Target, heat shock protein HslJ from Enterobacteriaceae: MSSGKVSVKREQLEHHRFVLESVNGKTVTGPELSFGEDMMVSGKMCNQFTGEGKLSDGELKVKNLAMTRMMCADPQLNALDGTLSELFSKGAQVDLTANQLTLATAETTLMYKLADLAH

Starting minibinder: VVEFRAGGVRVEYEYDDDDDSDYIEAVIEIYDKNGNVIATYNVSIENKGLSDRQAMRILRDLARDLMRENGVEFVDDDFRRVR

This is the structural model for those sequences.
């Protein structure tokens, strides 16, 4: 995170839903990420997942990650299951603006948009 | 084998406090109102100090999301262990 910026707090994430817009600058449609009570993390790339989130000093880790085991027709989505699982295990730096959530490691940047209320 | 149920879903997994496995395997079955299975999911859960209580919470939350994906309304009642 840049210096002089306050770390993201769990209250800014909990009970919000985000939709994935890009991975390393490449557009992706379909994946979602949500935070629930006690920083429970849920969503999907190809497979649905749920895990126990921990947010510390702007770093998100997710442990005890549960994931369904299906194959999607889109090979990009299949690969993203593994990418997300690794990112959650290593810990990602979290940046949140008014409508954009970024999860980043040295190798991977996921950019999500805050989901509007259902249309 | 641990099994819990709520309306529209059945979850089954094996848990033992002494289990050192890296993963716990589970099955989630989604039912329609007539009792027919409309979807079955194999699930893997990382075991990083996973307690039975944590597994039940994680699987309940995942089951709720899977019910929504299948158009089955999740009624948030007490999931109860039947075994």

Every structure and outcome described here is a computed prediction, not a measurement.

## Mutant 1

Problem: The starting binder is the first template, the best design so far. How does K48E+Q54S compare?

Solution: The modelled interface improves, and this mutant becomes the template. Binder loop residue Glu48 keeps the backbone hydrogen bond to target Asn64, adds one from its side chain, and packs against target Lys63, whose charge may suit it. In the binder's helix, Ser54 still hydrogen-bonds to target Glu52. Either change could be responsible.

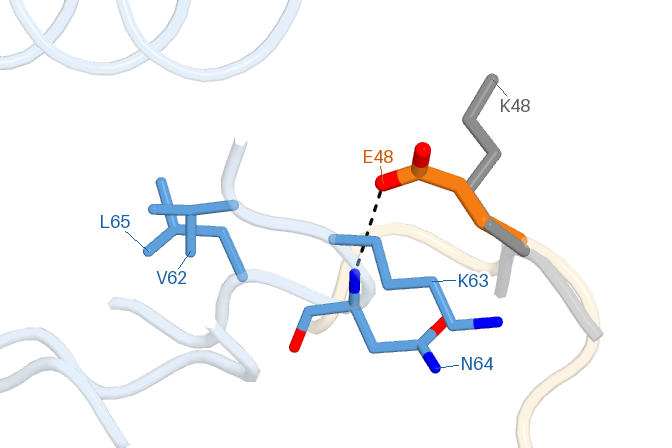
K48E near target Lys63 and Asn64, with the old side chain gray, the new one orange and target residues blue. Only one of the repeated predictions is pictured each time, with dashes for its possible hydrogen bonds; the text goes by what most predictions agree on, which may be fewer bonds.

## Mutant 2

Problem: What does I45F+I58E+L66V do?

Solution: The predicted loss is large. Binder Ile58 lay against target Thr50, Glu52 and Asn64; Glu58 keeps only the Asn64 packing and probably repels Glu52. Binder Phe45 loses target Asn64, and the shorter Val66 no longer reaches target Thr68.

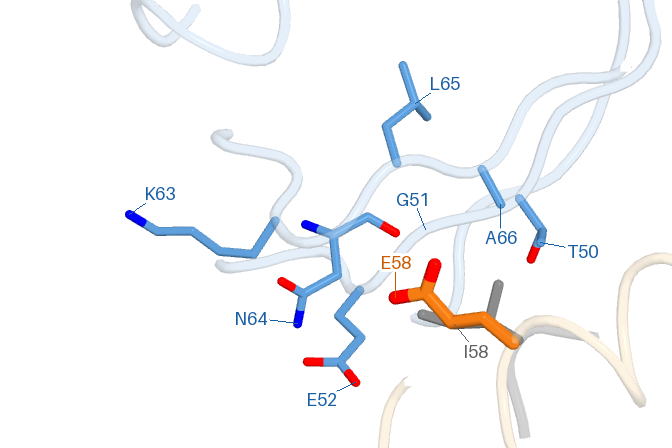
I58E with target Thr50, Glu52 and Asn64.

## Mutant 3

Problem: Does I45V+L50I matter?

Solution: The predicted effect is neutral, so the template stays. Val45, on the binder's fourth strand, gives up target Asn64 but holds Ala66. Binder Ile50 rests on target Asn64 as leucine did.

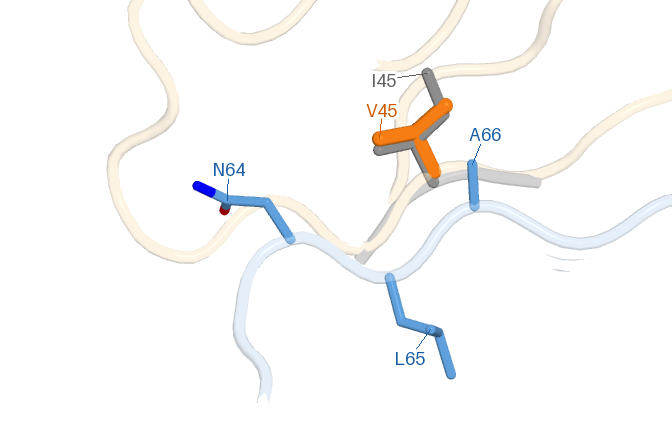
I45V beside target Asn64 and Ala66.

## Mutant 4

Problem: How does V11I+L50I fare?

Solution: By the model, it is about as likely to bind as the template. Binder position 11 has no steady target contact with either side chain, and the loop's Ile50 preserves the packing on target Asn64.

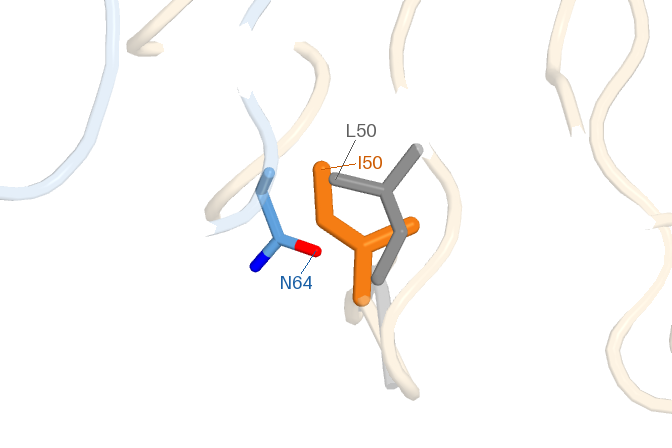
L50I beside target Asn64.

## Mutant 5

Problem: What follows from S44T+L50I?

Solution: The modelled interface holds level. Like serine, binder Thr44 pairs with the backbone of target Met67 and hydrogen-bonds to target Arg69, plausibly because the hydroxyl survives. Binder Ile50 again meets target Asn64.

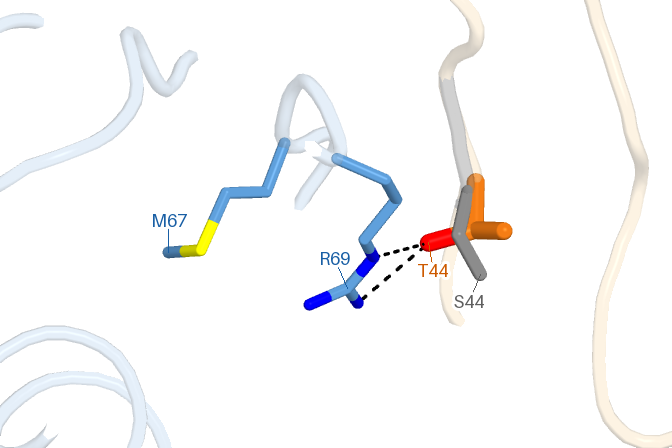
S44T with target Met67 and Arg69.

## Mutant 6

Problem: What happens with D61L+L66H in the binder's helix?

Solution: The pair is computed to be strongly unfavorable. Binder Leu61 packs against target Met40 and Thr50, which aspartate only grazed. Binder His66 keeps leucine's partners, target Gln48 and Thr68, and adds a hydrogen bond to Gln48. These contacts do not explain the loss, though burying a polar ring may be costly.

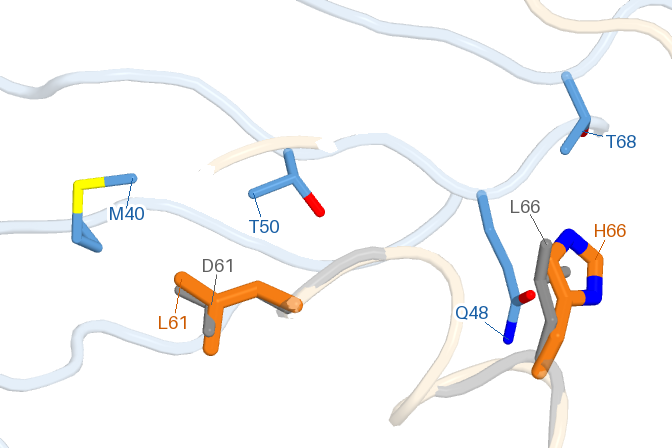
L66H and D61L with target Met40, Gln48, Thr50 and Thr68.

## Mutant 7

Problem: How does the helix take I58V+D61T+L62Y?

Solution: The modelled interface deteriorates sharply. Binder Leu62 sat on target Gln48 and Phe49; Tyr62 stretches across to Ala66, Met67 and Thr68 and hydrogen-bonds to the target backbone. Binder Thr61 meets target Thr50, but Val58 loses target Asn64. Binder Leu66 also loses its packing and Arg57 its salt bridge, suggesting that the ring displaces the helix.

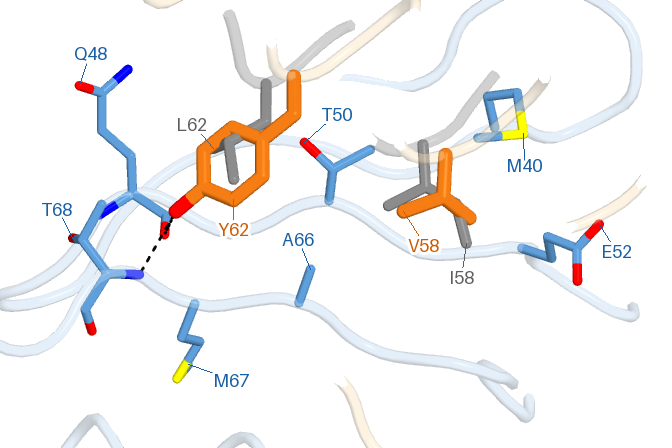
L62Y and I58V with target Gln48, Thr50, Glu52 and Thr68.

## Mutant 8

Problem: What is the effect of E46D+D61S+L62F?

Solution: This mutant is less likely to bind, by the model. The shorter binder Asp46 loses the hydrogen bond to target Ser85, while Ser61 stays peripheral. Binder Phe62 touches more of the target than leucine did, but Ile58 leaves target Thr50 and Glu69 loses its salt bridge to target Lys44. Again, a ring may crowd its neighbors.

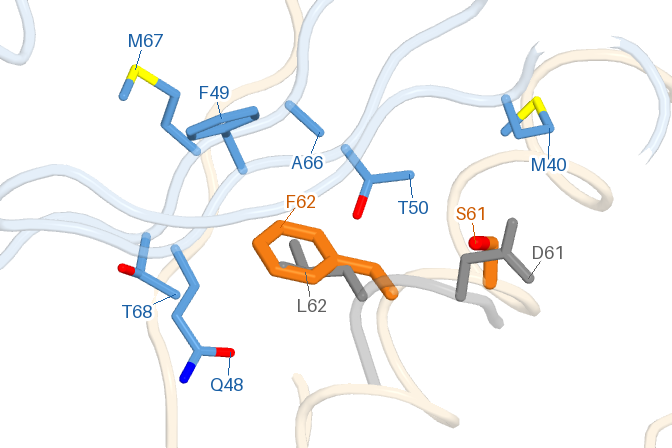
L62F and D61S with target Met40, Gln48, Phe49 and Thr50.

## Mutant 9

Problem: Where does Y41A+L50H+D61P lead?

Solution: The predicted effect is negative. Binder Ala41 scarcely reaches target Thr68, where tyrosine packed, and His50 lets go of target Asn64. Binder Pro61 touches target Thr50, but proline may distort the helix, and nearby Arg57 loses its salt bridge to target Asp38.

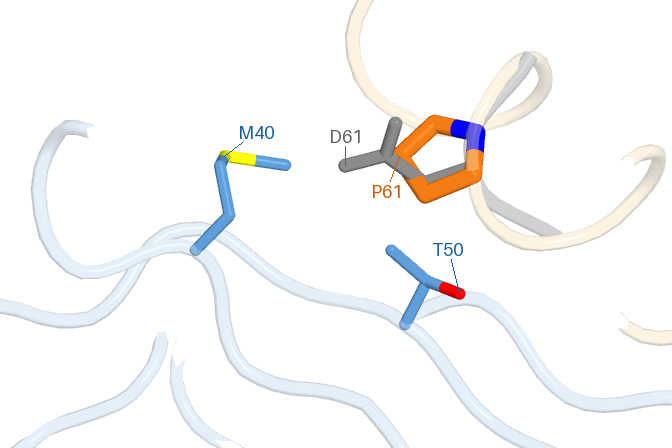
D61P near target Met40 and Thr50.

## Mutant 10

Problem: What comes of V2R+I45V+E46Q?

Solution: A predicted gain makes this the new template. Binder Gln46 retains glutamate's bonds to target Leu65 and Ser85, packs against Asn64 and adds a side-chain hydrogen bond to the Leu65 backbone. An amide can donate such a bond, unlike a carboxylate. Binder Val45 keeps target Ala66, and Arg2 makes no steady contact. E46Q is a plausible cause, but is not isolated.

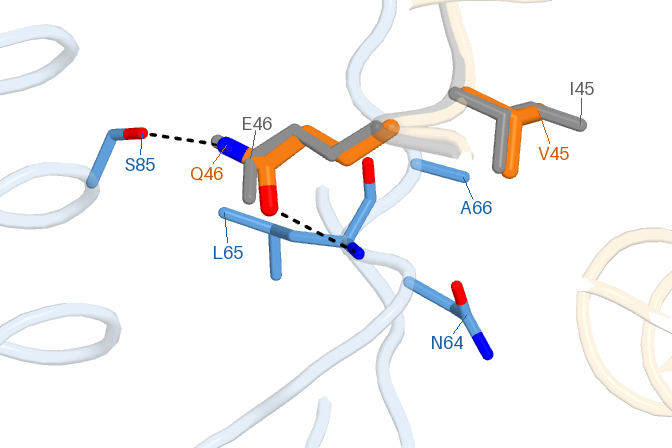
E46Q and I45V with target Asn64, Leu65, Ala66 and Ser85.

## Mutant 11

Problem: How does S44F+L50T+I58Y compare?

Solution: Predicted binding falls steeply. Binder Phe44 packs against target Arg69 but cannot keep serine's hydrogen bond. Binder Thr50 and Tyr58 hydrogen-bond to target Asn64, and Tyr58 also to Glu52. Meanwhile, binder Glu48 and Ser54 lose their bonds to those same residues, so the new contacts may merely displace established ones.

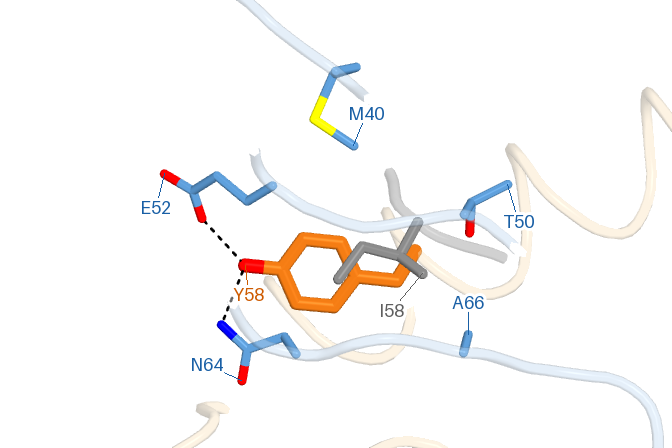
I58Y with target Met40, Thr50, Glu52 and Asn64.

## Mutant 12

Problem: Does E12S+L50I+D61Q shift the prediction?

Solution: It barely moves, and the template stays. Binder position 12 has no steady target contact, and Ile50 keeps target Asn64. Binder Gln61 gains packing on target Thr50, while Gln46 loses its added bond to target Leu65.

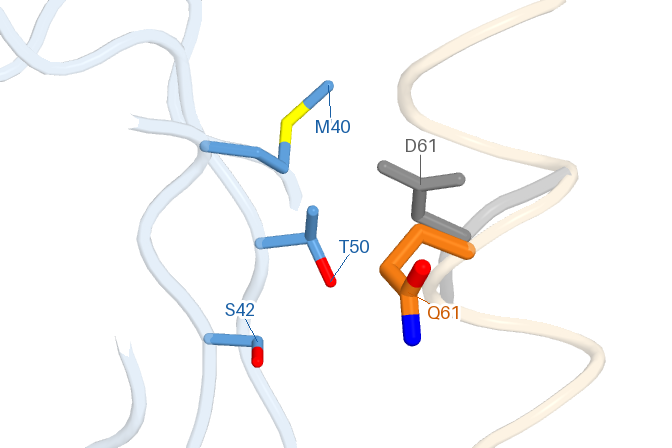
D61Q near target Met40, Ser42 and Thr50.

## Mutant 13

Problem: What does N42D+L50I bring?

Solution: Neither gain nor loss is predicted. Binder residue 42 bonds to target Arg69 backbone to backbone, which aspartate does as readily as asparagine; no salt bridge appears. Binder Ile50 stays on target Asn64.

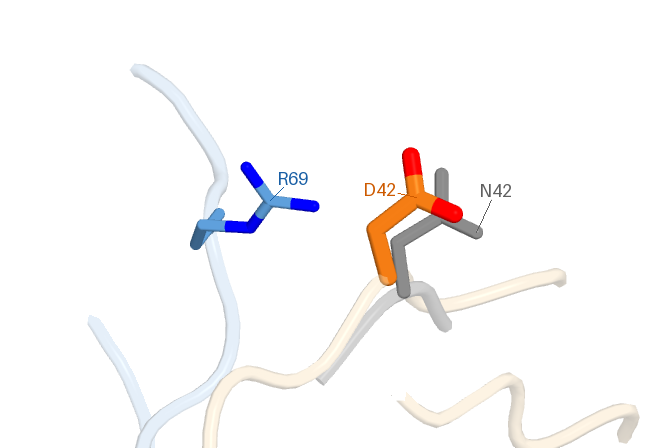
N42D beside target Arg69.

## Mutant 14

Problem: And N42D+D61Q?

Solution: The combination is computed to be neutral. Binder Asp42 maintains the backbone bond to target Arg69. Binder Gln61 picks up target Thr50, while Arg57 loses packing on target Asp38.

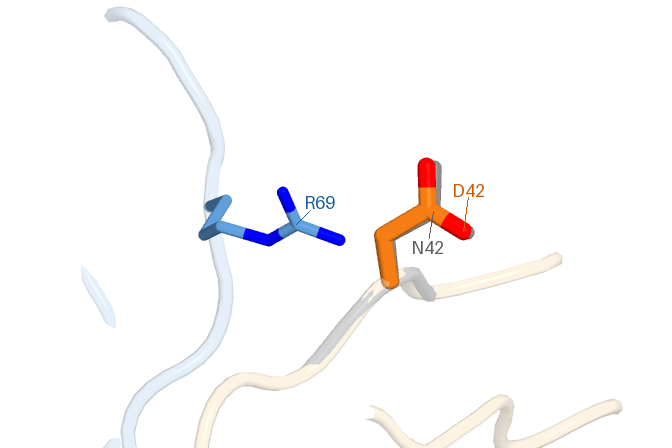
N42D with target Arg69.

## Mutant 15

Problem: What does R57Q+I58K+L62A do to the helix contacts?

Solution: By the model, the mutant is far less likely to bind. Binder Gln57 loses all of arginine's contacts with target Glu37, Asp38 and Met40, and Ala62 is too short to cover target Gln48 and Phe49. Binder Lys58 forms a salt bridge with target Glu52 but leaves Thr50. The new charge pair apparently cannot repay these losses.

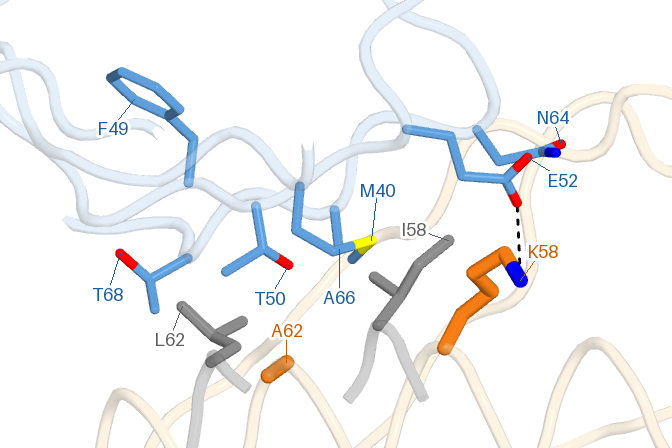
I58K and L62A with target Phe49, Thr50, Glu52 and Asn64.

## Mutant 16

Problem: How does R5E+I30V+L50I perform?

Solution: The modelled interface is essentially unchanged. Binder strand positions 5 and 30 have no steady target contact before or after, and Ile50 takes leucine's place against target Asn64.

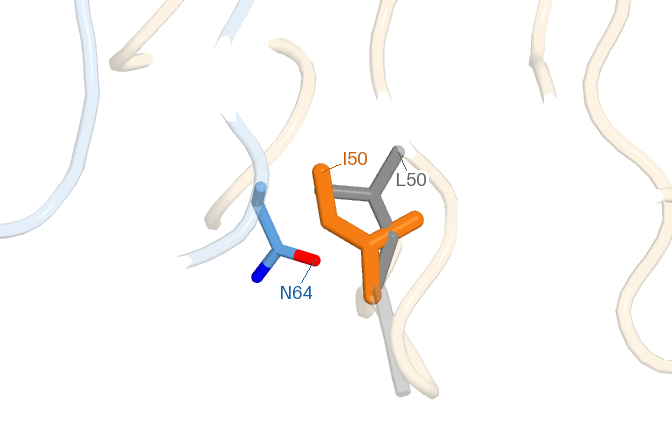
L50I next to target Asn64.

## Mutant 17

Problem: Does D19S+L50I make a difference?

Solution: Hardly any is predicted. Binder loop position 19 has no lasting contact with the target, and Ile50 keeps target Asn64. Binder Gln46 loses its added bond to target Leu65, so that bond seems dispensable.

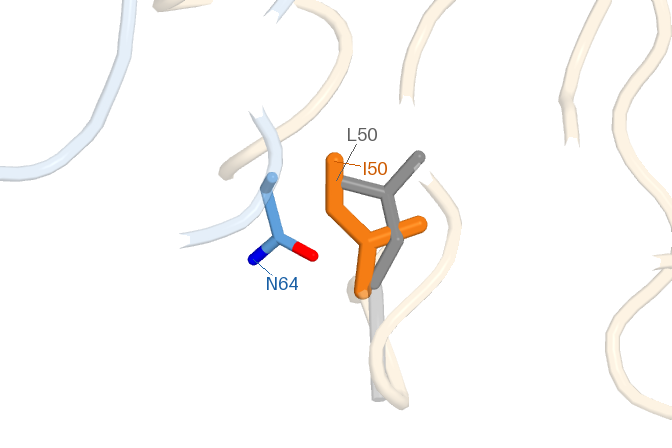
L50I with target Asn64.

## Mutant 18

Problem: What results from E25Q+V43Y?

Solution: The predicted effect is strongly negative. On the binder's third strand, uncharged Gln25 only packs against target Arg69, where glutamate formed a salt bridge. Binder Ser44 loses its hydrogen bond to that arginine too. Binder Tyr43 still touches target Thr68, but may be too bulky for the paired strands.

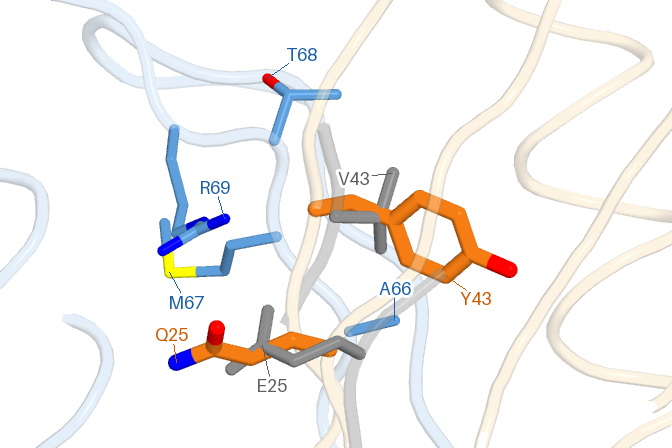
V43Y and E25Q with target Thr68 and Arg69.

## Mutant 19

Problem: How does Y41I+V43I+D65L fare?

Solution: It ties with the template in the model and is not kept. Binder Ile41 and Ile43 both hold target Thr68, though Ile41 loses Met70. In the binder's helix, Leu65 packs against target Gln48, which aspartate only brushed. Aliphatic side chains seem sufficient over Thr68.

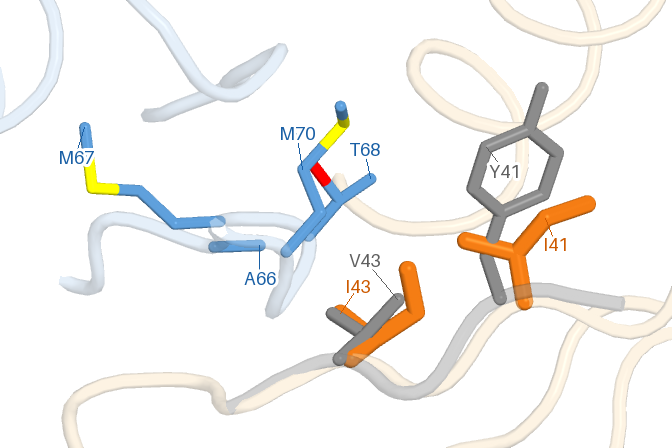
V43I and Y41I with target Thr68 and Met70.

## The resulting design

The best design overall is mutant 10, carrying V2R+I45V+E46Q+K48E+Q54S. It is more likely to bind than the starting design, by the model, and its interface is predicted with confidence.

Final sequence: VREFRAGGVRVEYEYDDDDDSDYIEAVIEIYDKNGNVIATYNVSVQNEGLSDRSAMRILRDLARDLMRENGVEFVDDDFRRVR

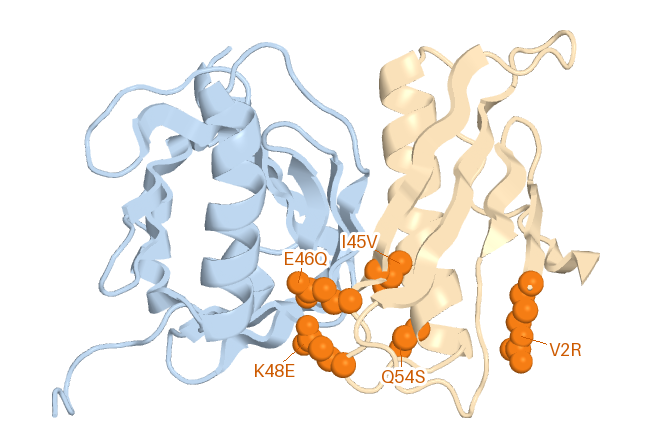
The final complex, with the target pale blue, the binder pale orange and side chains that differ from the start as orange spheres.

## What does this target want?

Every mutant combines changes, so preferences at single positions are inferences.

The predictions favor a binder strand whose residues 42, 44 and 46 pair with the backbone of target Arg69, Met67 and Leu65. Its side chains should be tyrosine or isoleucine at 41, valine or isoleucine at 43 and 45, and serine or threonine at 44. Gln46, Glu48 and Ser54 supply polar contacts in the favored design, with leucine or isoleucine at 50 covering target Asn64.

On the binder's helix, the predictions favor medium-sized aliphatic residues, Ile58, Leu62 and Leu66, over the target surface around Gln48 and Thr50. Every mutant that replaces one of them is computed to be unfavorable, even when it adds contacts. Salt bridges flank this core: binder Glu25 with target Arg69, binder Arg57 with target Asp38, and binder Glu69 with target Lys44.

The predictions argue against rings at binder positions 43, 44, 45, 58, 62 and 66, charge at 58, proline in the helix, and shrinking the core side chains or removing the flanking charges.